# Designing a nanobody against an Elysia marginata Pol polyprotein

This site mixes positively charged arginines with aromatic and aliphatic side chains, spread over a short helix, several strands and their loops. A binder has to cover the nonpolar patches while accommodating the charges beside them.

The target is the retrovirus-related Pol polyprotein of Elysia marginata, possibly a single domain of it: MSSAAGPRNQQLFLTDSYSGRRFLVDTGAQVSAVPASRFDRRSGPNDNPLQAANGTTIATYGSRNVSLCFNGRTYTARLIVADIRQPLLGADFSGSIIYW

The starting design is a 120-residue nanobody: QVQLQESGGGSVQAGGSLRLSCVASGSIFRNYNFDWYRQAPGKQRELVAGISVDGNTIYGDFVKGRFTISRDNAKNTVYLQMDSLKPEDTAVYYCAAEHYYSSGDDYGYWGHGTQVTVSS

Co-folded model of the target and the binder:
């Protein structure tokens, strides 16, 4: 199952040139998400949490349509705002990359 | 990269009003939260007001309803309306931007500042 390189060497990141932030490409995730900010948390979590692979619940605070720029190409993506630490691109976005 | 340019500072008598503007360029404006900070000589920089991508606002306690932050996504501009100005509001006012999500490493962008001077 695991390789000698481990999960770190299998991780794929795409850098959004609009924000300078790195998104982890995670085809195992069904949705794309970003960390919640101090403003997002003011309203409290909504009633549509995400489930982590280990079964724990991840609070969410809505979603946003944003413009992202990867490798010179602009995309519009709907990102879930959640209590996560790493911005991620899930299967909902990765399918769009496949059709390039 | 976001570039920020403040304007609208100047000298005003106590009780007067000023409107600061911060024009952003270089990136997608609607993806950013914006803050106004101020720094008086010999003091640490302090938060005046913040506005999120959704228009939610926060204010420093010293504002006490005298200032209003707003944003105009069509003009890529953030405003700070400052009413009932007091001499203690004298400071350099800075516009700052951060992407609407946080990663623990705040990659904020800062303007060069605009001087506000309030005389008795």
């Amino acid at each position: 199952m695991s390789s000698a390189a481990g999960p770190r060497n299998q991780q794929l990141f795409l850098t959004d040139s609009y924000s300078g932030r790195r998104f982890l490409v995670d085809t195992g995730a069904q949705v794309s998400a970003v960390p919640a900010s101090r403003f997002d948390r003011r309203s409290g979590p909504n009633d549509n949490p995400l489930q982590a692979a280990n079964g724990t619940t991840i609070a969410t605070y809505g979603s946003r349509n944003v413009s992202l720029c990867f490798n010179g190409r602009t995309y519009t993506a709907r990102l879930i705002v959640a209590d996560i630490r790493q911005p991620l691109l899930g299967a909902d976005f990765s399918g769009s990359i496949i059709y390039w | 990269q976001v570039q920020l340019q403040e304007s609208g500072g100047g000298s005003v008598q106590a009780g007067g009003s000023l409107r600061l503007s911060c024009v952003a360029s270089g990136s997608i404006f609607r993806n950013y939260n914006f803050d106004w900070y101020r720094q008086a000589p010999g003091k640490q920089r302090e938060l005046v007001a913040g506005i999120s991508v959704d228009g939610n606002t926060i204010y420093g306690d010293f504002v006490k309803g005298r200032f209003t932050i707003s944003r105009d996504n069509a003009k890529n501009t953030v405003y700070l309306q400052m009413d009932s100005l007091k001499p203690e509001d004298t400071a350099v006012y800075y516009c700052a931007a951060e992407h609407y999500y946080s990663s623990g490493d705040d990659y904020g962008y800062w303007g060069h500042g605009t001087q506000v001077t309030v005389s008795s």

All structures and binding outcomes here are computed, and none is measured. Residues are numbered sequentially along each chain, without an antibody numbering scheme. Each trial mutates the best design so far, called the parent, and is compared with it.

## 1. S52N

S52N is predicted to weaken binding. In the parent, Ser52 of CDR2 rests against Phe39 on the target's helix. With the larger amide the complex has no reliable pose, which leaves the cause unclear, and the mutation is set aside.

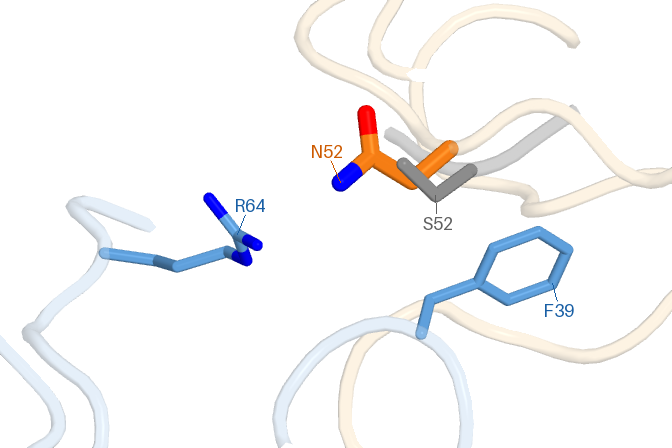
S52N near target Phe39 and Arg64, with the old side chain gray, the new one orange and target residues blue. Here and below, any dashes link polar atoms that lie close in one sampled model; the description keeps to bonds found in a majority of the models.

## 2. I51M and S103A

Together, I51M and S103A weaken predicted binding. Ile51 in CDR2 only grazes target Phe39, and Ser103 in CDR3 only grazes target Arg21 and Arg85. Such light contacts do not explain why the variant finds no dependable placement, and neither mutation is kept.

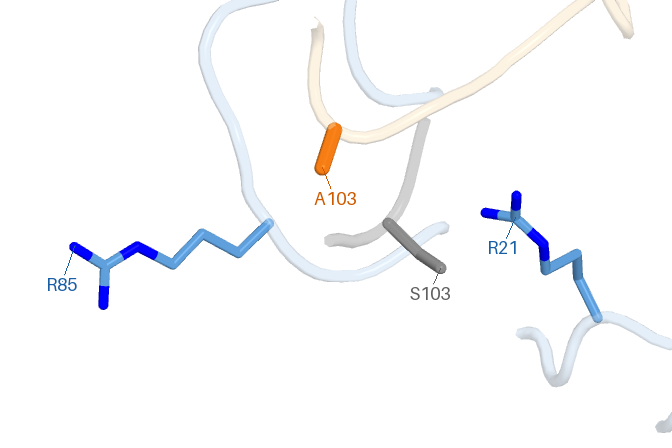
S103A with target Arg21 and Arg85.

## 3. E98S and Y100R

Predicted binding is about unchanged by E98S and Y100R, both in CDR3. Serine gives up Glu98's salt bridge with target Arg38. Tyr100 lies on target Arg64 and Val66, whereas arginine brings a like charge close to Arg64.

The pose shifts: binder Ile28 leaves target Tyr18, while binder Ile58 and Tyr101 reach target Arg38 and Ser19, respectively. These gains may offset the poorer charge pairing. The parent stays.

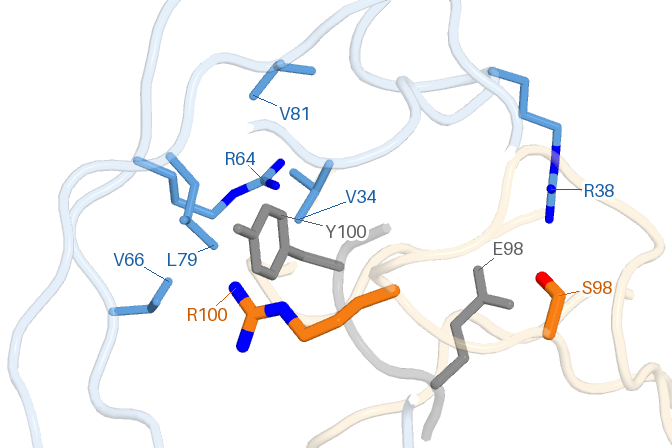
E98S and Y100R with target Arg38, Arg64 and Val66.

## 4. Y101L

Y101L makes little difference to predicted binding. The CDR3 tyrosine spreads across target Arg21, Phe23, Val34, Pro35 and Pro87. Leucine retains only Val34, and binder Ile28 loses target Tyr18. A smaller hydrophobic group apparently suffices in this parent, but offers no gain and is not adopted.

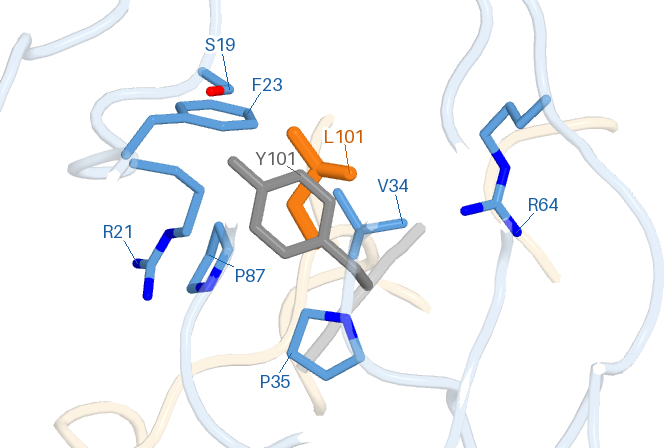
Y101L among target Arg21, Phe23, Val34, Pro35 and Pro87.

## 5. R30S

With R30S, predicted binding stays much the same. Arg30 in CDR1 just brushes target Ser67, and serine makes no lasting contact, suggesting a peripheral position. Binder Ile58 picks up target Arg38 and binder Tyr101 picks up target Ser19, without net benefit. The parent stands.

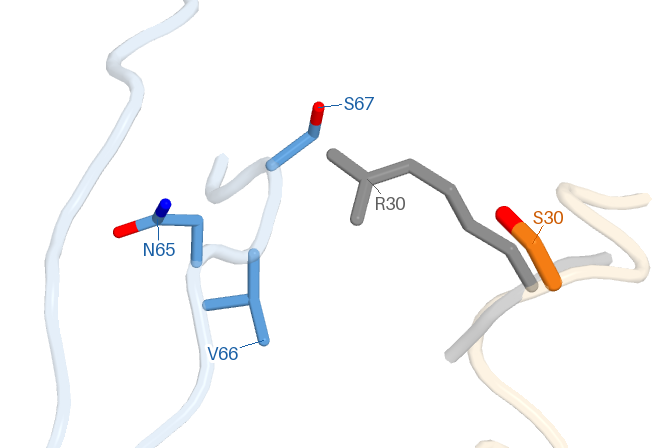
R30S beside target Asn65, Val66 and Ser67.

## 6. S27L and N56E

The pair S27L and N56E is predicted to weaken binding, and is dropped. Ser27 in CDR1 hydrogen-bonds to the backbone of target Tyr18, which a leucine side chain cannot do. Asn56 in CDR2 lightly touches target Phe39 and Arg42. The variant cannot be placed with confidence, and either mutation could be responsible.

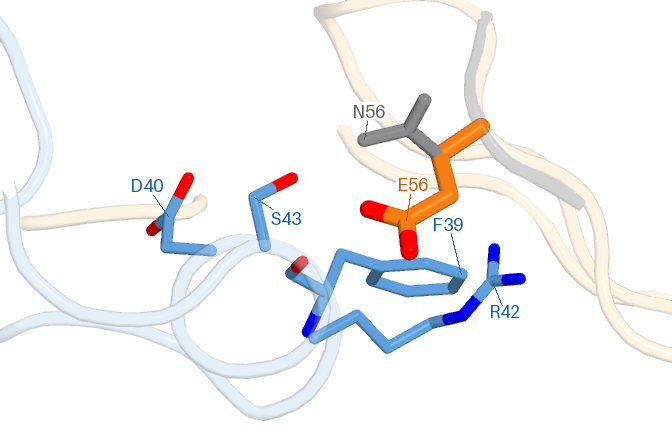
N56E, laid onto the parent's pose, with target Phe39 and Arg42.

## 7. S27D

S27D alone also weakens predicted binding, leaving no trustworthy pose. Aspartate replaces the hydroxyl that bonds to the backbone of target Tyr18 with a charged group that cannot normally donate a hydrogen bond. Both replacements tried here remove that hydroxyl, so it may help anchor CDR1. Ser27 remains.

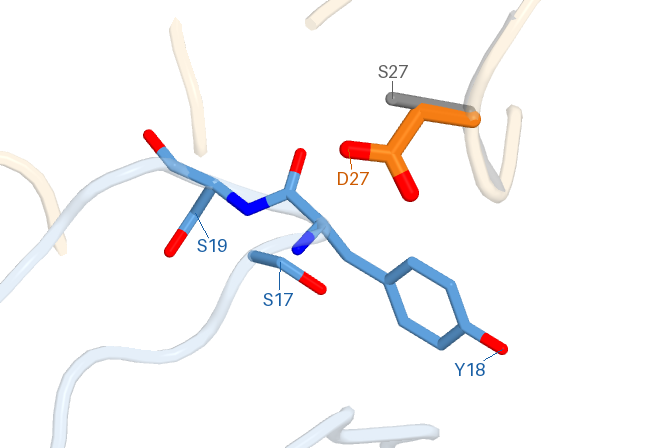
S27D, laid onto the parent's pose, with target Ser17, Tyr18 and Ser19.

## 8. S52N, Y100R and S103P

Combining S52N, Y100R and S103P is predicted to weaken binding. The mutations alter the contact with target Phe39, put a positive charge where tyrosine meets target Arg64 and Val66, and constrain the CDR3 backbone near target Arg21 and Arg85. No convincing pose emerges. S52N alone has the same effect on this parent, so little can be inferred about proline. All are discarded.

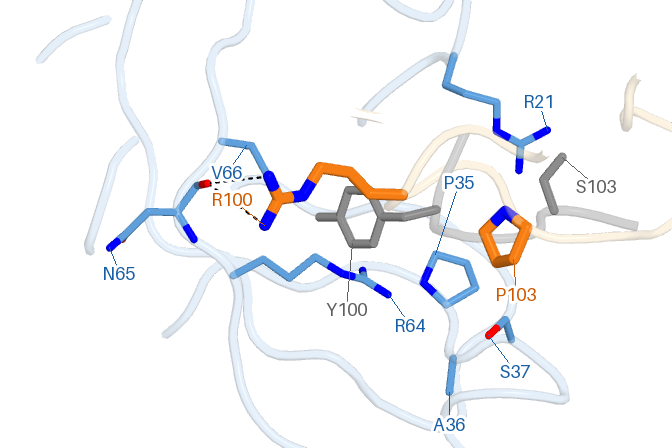
Y100R and S103P with target Arg21, Arg64 and Val66.

## 9. N33M and S103D

Predicted binding weakens with N33M and S103D. Asn33 in CDR1 sits against target Phe39. Methionine might seem suited to that ring, as might aspartate at 103 to target Arg21 and Arg85, yet the binder's placement becomes uncertain. The two effects cannot be separated, and the parent is retained.

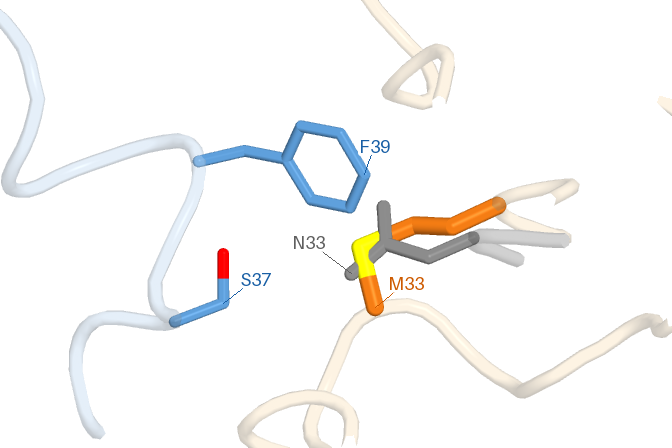
N33M with target Ser37 and Phe39.

## 10. N33D

N33D is predicted to weaken binding and is not carried forward. Aspartate keeps nearly the shape that asparagine presents to target Phe39, but no reliable pose results. Since methionine also lacks the amide, position 33 may prefer a neutral group able to donate a hydrogen bond.

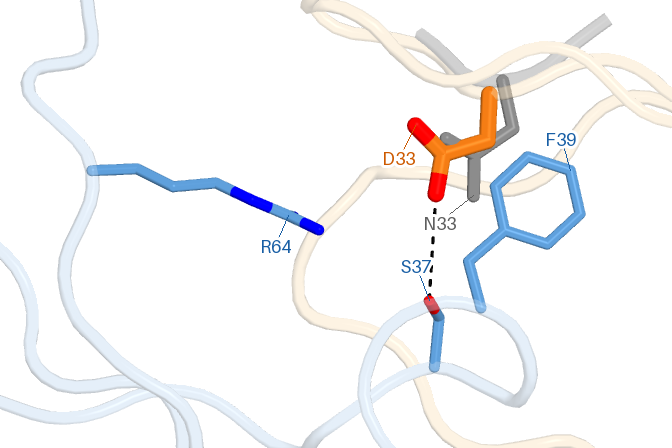
N33D with target Ser37, Phe39 and Arg64.

## 11. R30K, Y32K and S103D

R30K, Y32K and S103D together weaken predicted binding. All the original residues make glancing contacts: Arg30 with target Ser67, Tyr32 with target Tyr18 and Ser19, and Ser103 with target Arg21 and Arg85. Extra positive charge in CDR1 may suit this basic site poorly, but without a dependable pose that is conjecture. The parent holds.

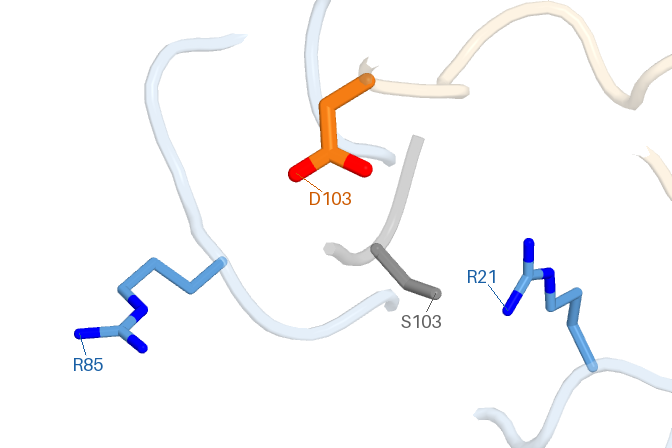
S103D, laid onto the parent's pose, with target Arg21 and Arg85.

## 12. Y100V

Y100V leaves predicted binding essentially level. Valine keeps the tyrosine's contact with target Arg64 and loses the one with Val66. The aromatic ring therefore seems dispensable, though the parent is unchanged.

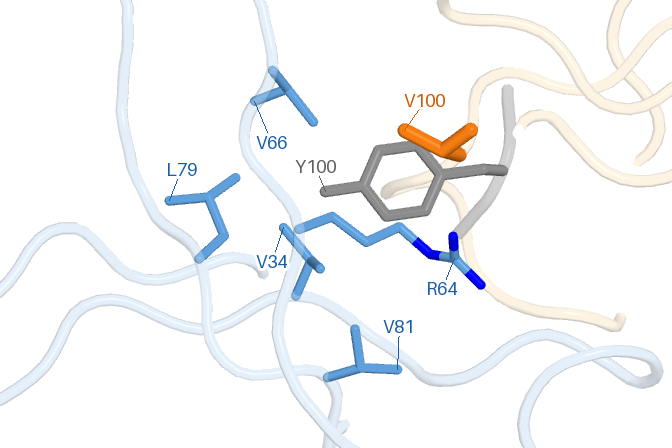
Y100V with target Val34, Arg64 and Val66.

## 13. I28Y, N31F and G50D

I28Y, N31F and G50D are predicted to strengthen binding greatly, and this variant becomes the parent. In CDR1, Tyr28 takes over isoleucine's contact with target Tyr18. Phe31 lies against both Tyr18 and Ser67 of the target, where asparagine only skims Ser67.

In CDR2, Gly50 scarcely reaches target Phe39, whereas Asp50 presses against Phe39 and Arg42 and forms a salt bridge with the latter. Binder Glu98 gains target Ser37, while binder Asn33 leaves Phe39. Aromatic packing and charge pairing both plausibly contribute, but no mutation is tested alone.

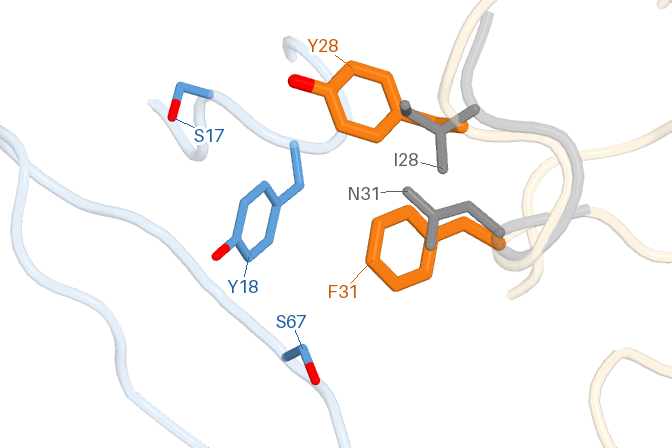
I28Y and N31F with target Ser17, Tyr18 and Ser67, the old binder laid onto the new pose.

## 14. D35K, E98T and G104V

A large weakening of binding is predicted for D35K, E98T and G104V. In the parent, Asp35 of CDR1 forms salt bridges with target Arg38 and Arg42. Glu98 pairs with Arg38, hydrogen-bonds to its backbone and touches target Ser37, while Gly104 has no stable contact.

Removing both acids and adding lysine probably turns attraction to the helix into repulsion, although valine could also strain CDR3. The variant has no credible pose and is rejected.

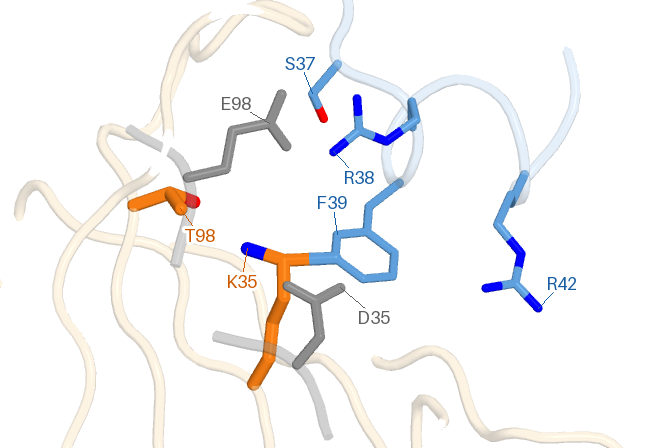
D35K and E98T with target Ser37, Arg38, Phe39 and Arg42.

## 15. Y100I

Y100I is predicted to strengthen binding markedly and is carried forward. Tyr100 covers target Arg64 and Val66 and, in this parent, hydrogen-bonds to the backbone of Ser67. Isoleucine only brushes target Val34, Pro35 and Arg64.

The gains lie elsewhere. Binder Tyr28 reaches target Gly20, Phe31 reaches Ser19, and His99 bonds to the Ser19 backbone, though binder Tyr101 loses hydrogen bonds to target Asp16 and Ser19. The smaller side chain may let the loops settle more closely. Valine brings no such benefit in the earlier parent, so the effect may depend on context or exact shape.

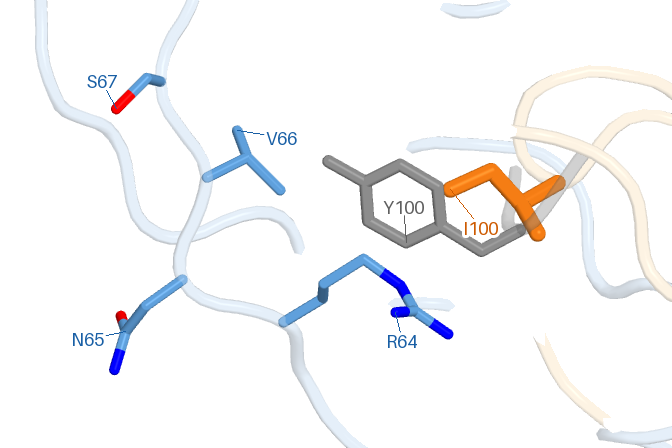
Y100I with target Arg64, Val66 and Ser67.

## 16. I58D

I58D weakens predicted binding. Ile58 in CDR2 lies across target Phe39 and Arg42, and aspartate trades that packing for a salt bridge with Arg42. Binder Asn33 loses its hydrogen bond to target Ser37, and framework residues Tyr37 and Leu47 lose their hold on Arg42. With that arginine already paired to acids in the parent, nonpolar cover seems worth more than another charge. Ile58 stays.

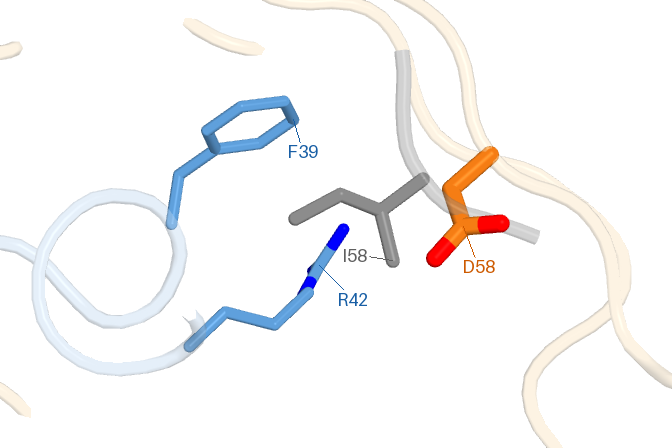
I58D with target Phe39 and Arg42.

## 17. S52N and D54E

S52N with D54E is predicted to strengthen binding, giving a new parent. Asn52 rests on target Phe39 as serine does, while Glu54 gives up aspartate's salt bridge with target Arg64 and only grazes it. Binder Tyr101 gains target Leu68, and binder Asp50 packs less against target Arg42.

These contacts do not clearly explain the gain. S52N weakens predicted binding in trial 1, so its effect appears to depend on the surrounding mutations.

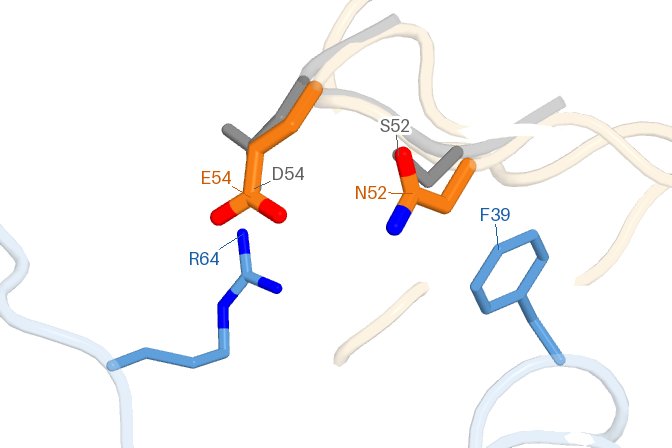
S52N and D54E with target Phe39 and Arg64.

## 18. D50E, I51V and Y101G

Predicted binding weakens sharply with D50E, I51V and Y101G, so none is kept. Glu50 preserves the salt bridge with target Arg42 but lacks aspartate's hydrogen bond to the Phe39 backbone. Val51 loses a faint contact with Phe39. Glycine removes the ring that spans target Ser19, Arg21, Phe23, Val34, Leu68 and Leu79, leaving only light touches.

Binder Asp35 and Leu47 also release target Arg42, and binder Gly104 loses its backbone hydrogen bond with target Arg85. Emptying the patch under position 101, which leucine still partly fills in trial 4, is a likely cause, though it is not isolated.

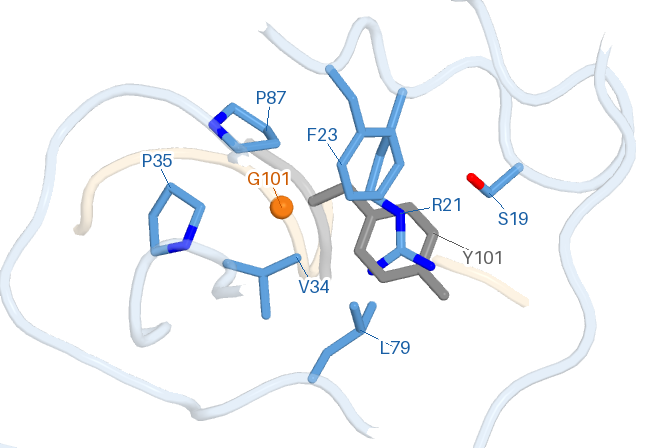
Y101G with target Ser19, Arg21, Phe23, Val34 and Leu79.

## What this target wants from a binder

The best design comes from trial 17 and carries I28Y, N31F, G50D, S52N, D54E and Y100I. Its interface is modelled with confidence, and it is predicted to bind far more strongly than the starting design.

Final sequence: QVQLQESGGGSVQAGGSLRLSCVASGSYFRFYNFDWYRQAPGKQRELVADINVEGNTIYGDFVKGRFTISRDNAKNTVYLQMDSLKPEDTAVYYCAAEHIYSSGDDYGYWGHGTQVTVSS

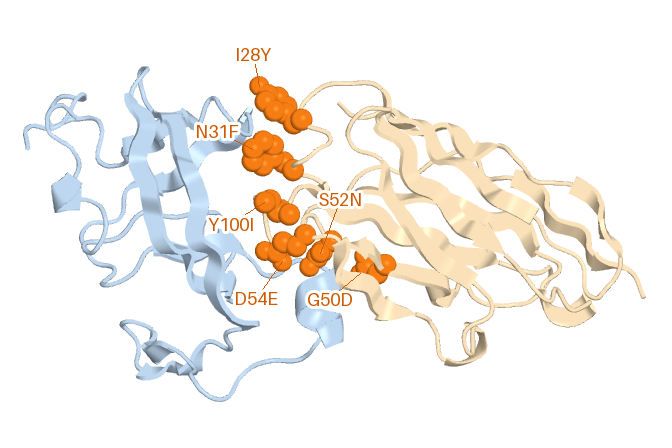
The final complex, with the target pale blue, the binder pale orange and side chains that differ from the start as orange spheres.

At the target's helix, the predictions favor acids at binder positions 35, 50 and 98 to pair with Arg38 and Arg42, with hydrophobic Ile58 covering Phe39 and Arg42. Binder Asn33 supplies a neutral hydrogen bond to target Ser37, and framework Tyr37 and Leu47 help hold Arg42.

At the target's Tyr18 loop, they favor aromatic rings at binder positions 28 and 31, with His99 bonding to the Ser19 backbone. Over the strands, they favor a compact isoleucine at 100 and a substantial hydrophobic side chain at 101, while binder Asp106 pairs with target Arg21.

The predictions argue against putting positive charge opposite the helix, stripping the side chain from 101, or replacing Ser27 or Asn33, though those two are tested only in the starting design. They also caution against adding an acid merely because an arginine is near, especially at the cost of existing packing.